User: A tryptophan in a loop near the C-terminus marks the site on my target, a bacterial zinc finger Ogr/Delta-type domain-containing protein.

The target sequence is: MTKEESANCPHCGEQMLKWQPPPQNTWSEPFQYVCFNDDCSYYVEGWDYMEKTRKSKTSYRCRLNPRNNICDPIPVWTKHDLKDGIIE

My starting minibinder, 68 residues long, is: GKLNFYYKNPELKDKTPNELIEEAEKQGKKVVKYPQAAEDGDSAVAVLSIYNKDGTLWARAILDPPPQ

A model of the two together, with the target as the first chain:
């Protein structure tokens, strides 16, 4: 079994997708995992959270670094952000 | 890492990043959005850069990652 088989979003359970950062990025890994489920509770609730705490119409998605399997937020302005980097 | 909002034009400091995007789209400015590793090399920030039609920078904002 490969290590990549266990990359499910801890918030919604859906399989996260490999995602390539843009070329100006300084992360050392060639890819990250990102949850692109538009119904993910982390993402859905993030809209309200950001508006109430920062008066910002933004949210975030779960981003997992394959090095350590730690989920950290990655901010987004729209549901379409980041999708250009998805790796099949 | 340290994460701050930066605006090149001080008269825009009271506007949110979303308001800046709406204004820019109405005026036909170029809106560039991308994630970037923060100074710590791990955290992700969202960088918004908005350019005038002549390519000069109109506004820039860096959105901190949310808690957790």
């Amino acid at each position: 079994m490969t290590k990549e088989e266990s990359a499910n979003c801890p918030h919604c359970g859906e399989q996260m997708l490999k995602w390539q950062p843009p070329p100006q990025n300084t992360w050392s890994e060639p890819f990250q995992y990102v949850c692109f489920n538009d119904d993910c509770s982390y993402y859905v609730e993030g809209w309200d959270y950001m508006e109430k705490t920062r008066k910002s119409k933004t949210s975030y998605r779960c981003r997992l670094n394959p090095r350590n399997n730690i989920c950290d937020p990655i901010p987004v302005w729209t549901k379409h952000d980041l999708k250009d980097g998805i790796i099949e | 890492g340290k994460l701050n909002f930066y605006y090149k034009n001080p008269e825009l400091k009271d506007k949110t990043p979303n308001e800046l995007i709406e204004e820019a789209e109405k005026q036909g400015k170029k809106v560039v959005k991308y994630p970037q590793a923060a100074e710590d090399g791990d955290s992700a920030v969202a960088v918004l850069s908005i350019y005038n039609k002549d390519g000069t920078l109109w506004a820039r904002a860096i959105l901190d990652p949310p808690p957790q």

How do the two meet?

Advisor: Every structure and binding effect here is a computed estimate that still needs experimental confirmation. That tryptophan, target W77, lies against binder K33, A46 and L48. Binder A44 rests on target W27 and I74, binder D42 forms a salt bridge with target R67, and binder L63, P65 and P66 cover a patch around target M50 and P73.

User: Would the binder variant Q36->H bind better or worse than the starting design?

Advisor: Neither; it is predicted to bind about the same. Q36, in the first strand, has no lasting contact with the target. The histidine variant cannot be placed reliably, so contacts do not explain the tie. The starting design remains the parent sequence, on which the next variant is built.

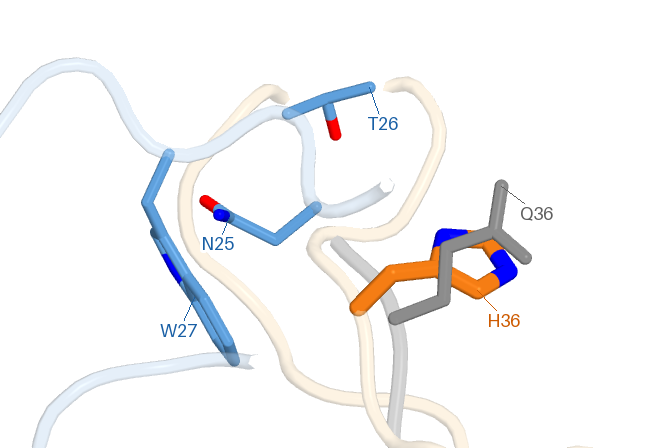
Binder Q36->H, with the old side chain in gray, the new one in orange, and target N25, T26 and W27 in blue. Dashes in these pictures mark polar contacts in a single prediction; the text counts only contacts that most of the models share.

User: How should A46->D rank against the parent sequence?

Advisor: Level with it, by prediction. In the second strand, alanine touches target P75 and W77; aspartate keeps the first contact and hydrogen-bonds to the tryptophan. Binder D42 gains polar contacts, while binder L48 leaves target W77 and binder L63 leaves target T58. Gains and losses may cancel, and the mutation is not kept.

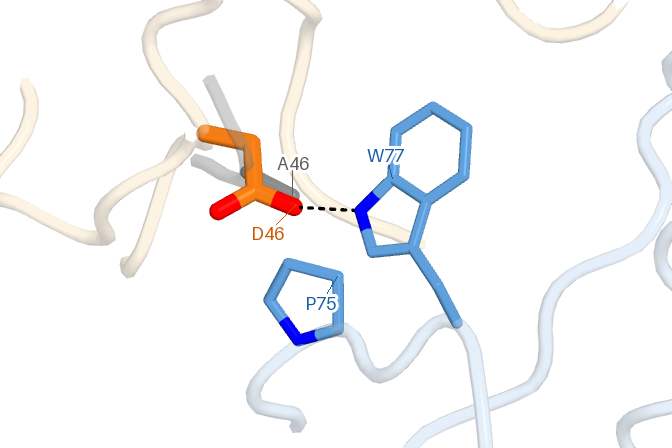
Binder A46->D beside target P75 and W77.

User: Would you call S43->V/A46->E a stronger or weaker binder?

Advisor: Weaker, as computed. Binder loop residue S43 only grazes target W27 and R63, while A46 sits against target P75 and W77. Glutamate may be too long for that spot, but the variant has no dependable pose and either mutation could be responsible.

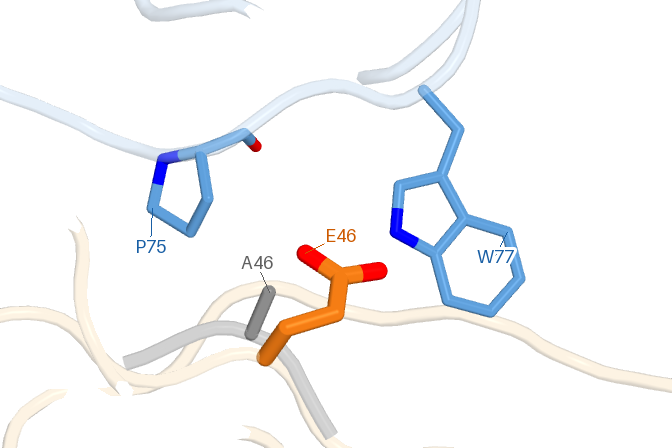
Binder A46->E beside target P75 and W77.

User: Does L63->I make the binder less effective?

Advisor: No, it is predicted to be more effective. This third-strand leucine lies on target M50, T58 and P75, whereas isoleucine meets target R54. Binder T16 and P17 now reach target K55 and S56, and binder N18 hydrogen-bonds to target E51, although binder P35 and L48 lose some packing. Branching nearer the backbone may shift the binder so its first helix engages more closely. This variant becomes the parent sequence.

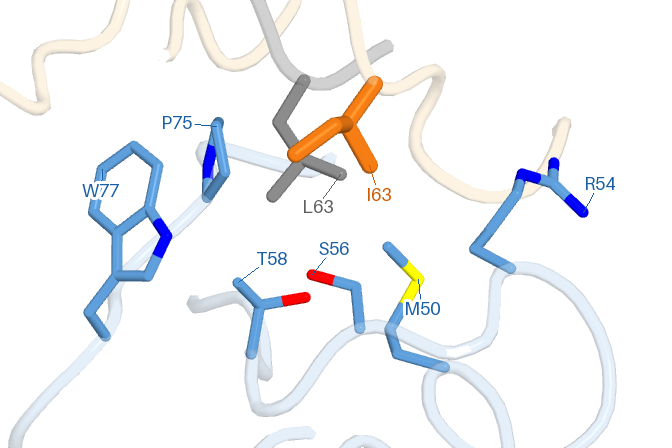
Binder L63->I among target M50, R54, T58 and P75.

User: Would A44->G bind better or worse than this new parent sequence?

Advisor: Far worse, in the prediction. The alanine, in the second strand, sets its methyl group against target W27 and I74. Glycine removes that group and may also loosen the strand, though no reliable bound arrangement emerges to confirm either idea.

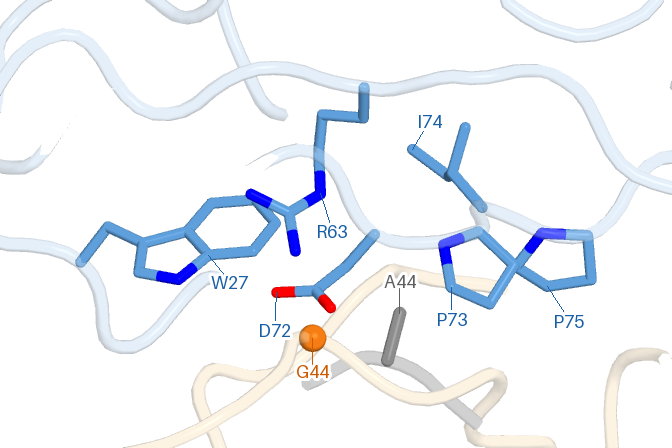
Binder A44->G near target W27, R63 and I74.

User: Where does N18->D/D42->N rank?

Advisor: Below the parent sequence in predicted binding. Binder N18, in the first helix, hydrogen-bonds to target E51 and the backbone of target K55 and K57; aspartate retains only the K57 bond. In the binder's loop, N42 trades the salt bridge with target R67 for hydrogen bonds to target N65 and D72. Binder T16 and P17 also disengage. The helix losses may outweigh packing gained elsewhere, but this pair cannot separate the mutations.

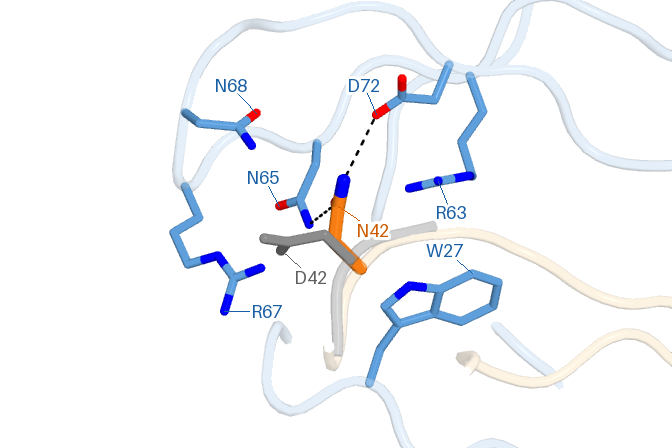
Binder D42->N near target N65, R67 and D72.

User: With K33->A/P66->D, is the result stronger or weaker?

Advisor: Neither; modelled binding is comparable. Alanine at first-strand position 33 still touches target W77. Binder loop residue 66 gives up packing against target Y49, Y60 and P73 and makes a backbone hydrogen bond to target R54. Binder P65 loses its own bond to that arginine but meets target M50. The tail seems to rearrange without net benefit, so the parent sequence stays.

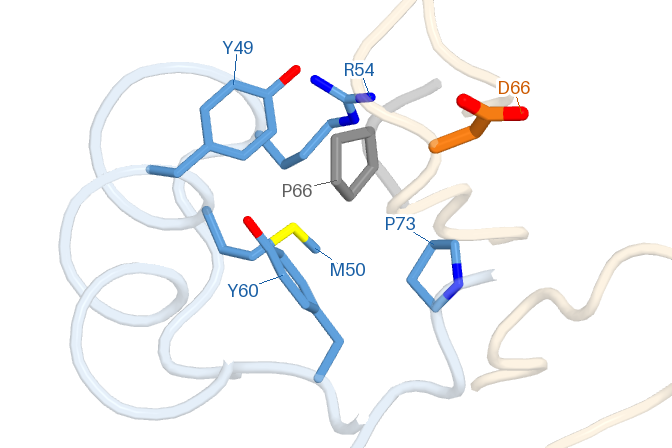
Binder P66->D among target Y49, R54, Y60 and P73.

User: Does N18->K render the binder less effective?

Advisor: Yes, it is expected to be far less effective. Asparagine's short amide serves the hydrogen bonds around target E51, K55 and K57. Lysine is longer and brings positive charge toward two target lysines, a plausible penalty, although its actual placement is uncertain.

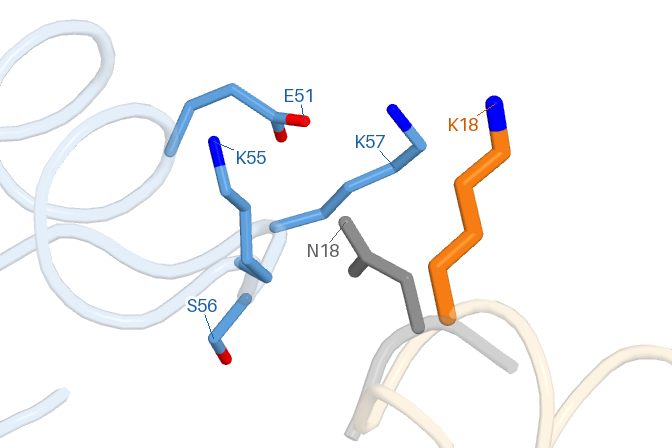
Binder N18->K, laid onto the earlier design's pose, with target E51, K55, S56 and K57.

User: Is P17->V better or worse for binding?

Advisor: Worse, by prediction. Binder P17 rests against target S56 at the start of the first helix. Proline often suits a helix's first turn and may help position the neighboring N18. That remains an inference, since the valine variant has no trustworthy pose.

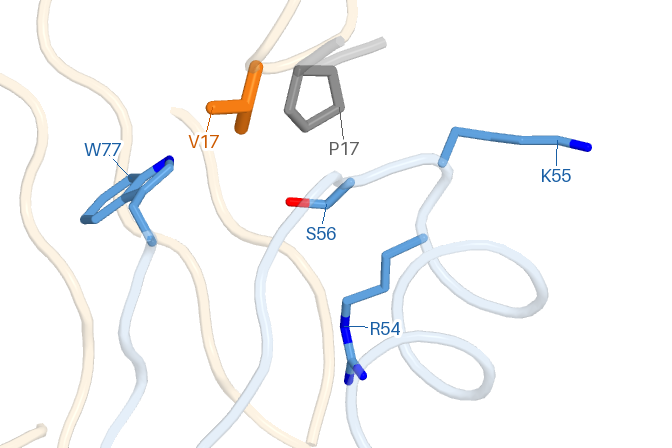
Binder P17->V near target R54, K55 and S56.

User: How should N18->D alone be ranked?

Advisor: Below the parent sequence, as computed. Aspartate still touches target S56 and K57, but it places a negative charge near target E51, and its side chain cannot donate hydrogen bonds as asparagine's does. Binder T16, P17 and I63 also lose packing. This mutation is therefore unfavorable even without D42->N.

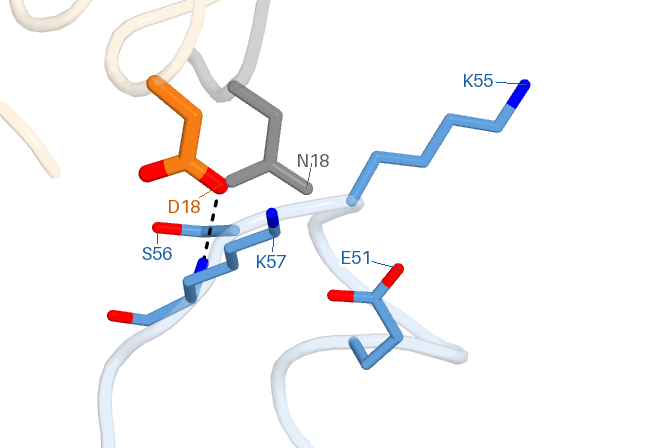
Binder N18->D with target E51, K55, S56 and K57.

User: Would P35->A/D42->I give a stronger or weaker binder?

Advisor: A much stronger one, the prediction says. In the first strand, P35 contacts target N25, I74, P75 and L82, while alanine keeps only P75. Binder I42 loses the salt bridge to target R67 but preserves backbone hydrogen bonds to target W27 and R63. Target W77 gains a backbone hydrogen bond from binder Y34 and packing from binder L48, and binder I63 reaches target S56. Removing proline may let the strand settle differently, but neither mutation can be credited alone. Both enter the parent sequence.

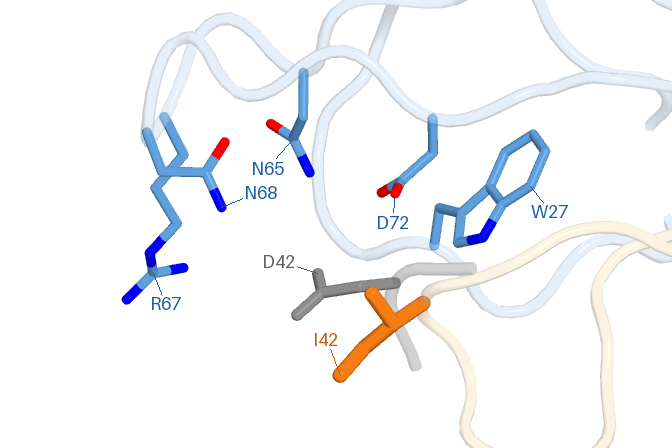
Binder D42->I near target W27, N65, R67 and D72.

User: Does A44->W leave the binder less effective?

Advisor: No, more effective in the modelled complex. Alanine reaches only target W27 and I74. Tryptophan keeps both and adds target W19, P21, P22, R63 and P75, so its broad ring appears to fill a largely nonpolar hollow. Binder A35 loses its contact with target P75, and binder I42 its bond to target W27, apparently an affordable cost. The mutation is carried forward.

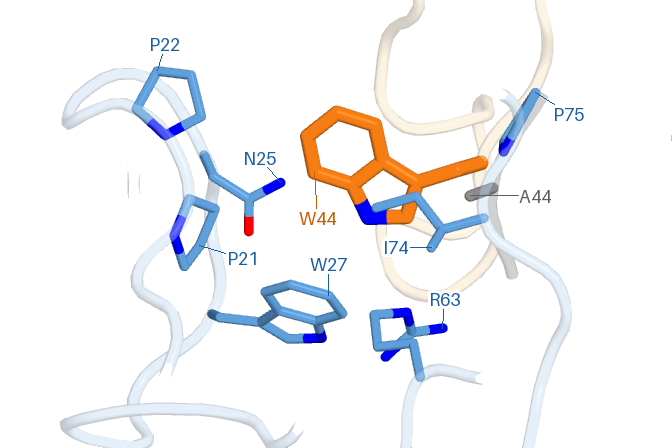
Binder A44->W among target P21, P22, W27, R63, I74 and P75.

User: Would G41->L/L48->M bind better or worse than that?

Advisor: Far worse, by prediction. Binder G41 brushes target W27, and leucine there finds no stable partner. On the second strand, methionine touches target W77 just as L48 does. Binder N18 loses packing on target S56, but these small changes hardly explain the drop. The loop may need glycine's backbone freedom, though that mutation is not isolated.

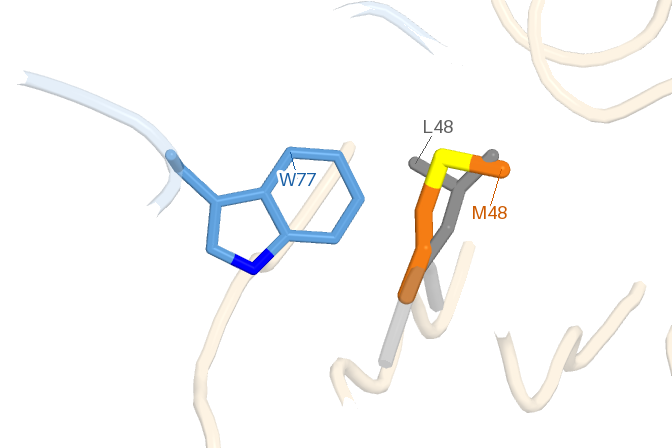
Binder L48->M beside target W77.

User: How does A37->P/S43->H rank?

Advisor: Level with the parent sequence in predicted binding. Binder A37, in the first strand, skims target N25, while proline makes no consistent contact. Histidine at loop position 43 remains at the fringe of target R63 and just reaches target D72. Neither mutation is kept.

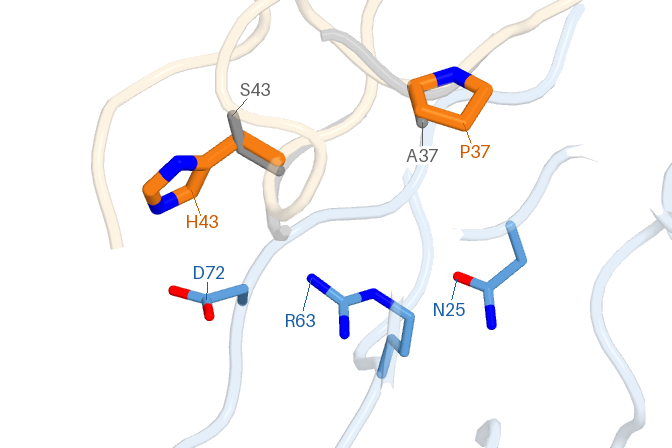
Binder A37->P/S43->H near target N25, R63 and D72.

User: Is A37->P by itself stronger or weaker?

Advisor: Neither; expected binding is comparable. Alanine and proline both make only glancing contact with target N25, so there seems little to gain or lose. Alanine stays.

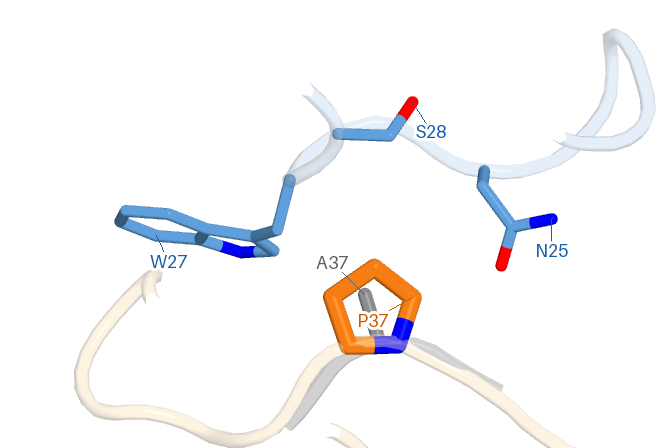
Binder A37->P near target N25, W27 and S28.

User: Does N18->A/D64->E make binding less effective?

Advisor: Yes, less effective as computed. Binder A18 keeps the backbone-to-backbone bond with target K55 but loses asparagine's side-chain bonds and packing. Binder loop residue 64 makes its backbone bond to target R54 with either acid. The contacts point toward position 18, consistent with its other variants, although D64->E may contribute.

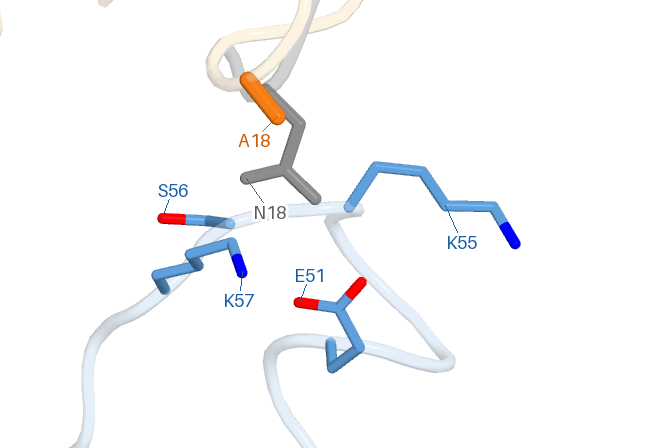
Binder N18->A with target E51, K55, S56 and K57.

User: Would S43->H alone bind better or worse?

Advisor: Neither; the prediction is about the same. Like serine, histidine scarcely reaches target R63, suggesting that the larger side chain finds nothing useful to hold. The parent sequence is unchanged.

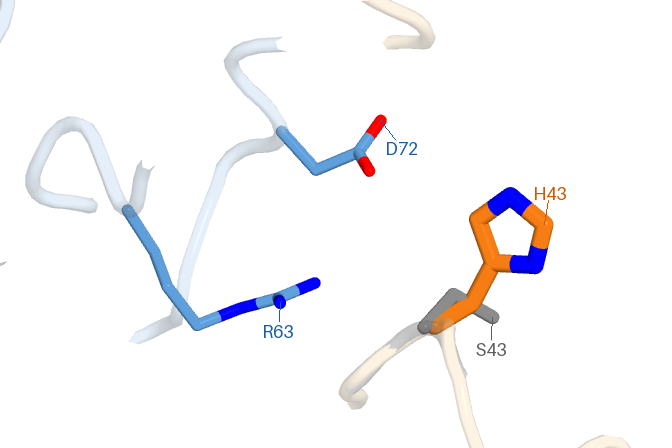
Binder S43->H near target R63 and D72.

User: Which design comes out best overall?

Advisor: The one carrying P35->A/D42->I/A44->W/L63->I. It is predicted to bind far better than the start, with a confidently modelled interface.

Its sequence is: GKLNFYYKNPELKDKTPNELIEEAEKQGKKVVKYAQAAEDGISWVAVLSIYNKDGTLWARAIIDPPPQ

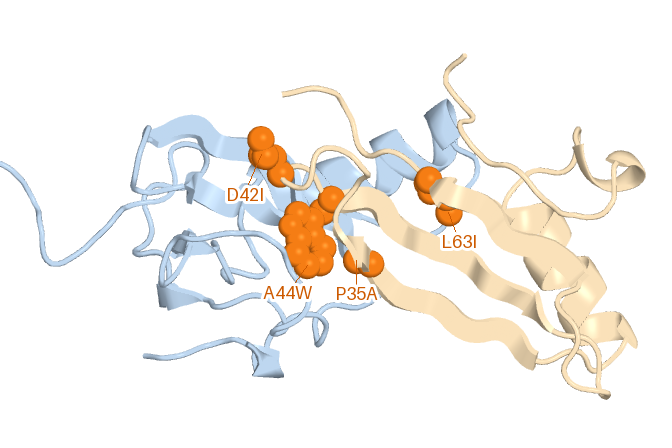
The whole final complex, with the target pale blue, the binder pale orange, and side chains that differ from the start as orange spheres.

User: What does this target want from a binder?

Advisor: The predictions favor a large aromatic side chain at binder position 44, against the target surface around W19, W27 and I74. They also favor asparagine at binder position 18, bonding to target E51 and the backbone of target K55 and K57, with proline just before it. Isoleucine is preferred over leucine at binder position 63, beside target R54, S56 and W77. That tryptophan is also held by binder K33, A46, L48 and the backbone of Y34. Binder A35 and I42 are favored as a pair, even at the price of a salt bridge.

They argue against glycine at binder position 44, valine at 17, and either lysine or aspartate at 18. The combinations G41->L/L48->M, S43->V/A46->E and N18->A/D64->E are also disfavored, while proline at 37 and histidine at 43, on the interface's edge, bring no predicted gain.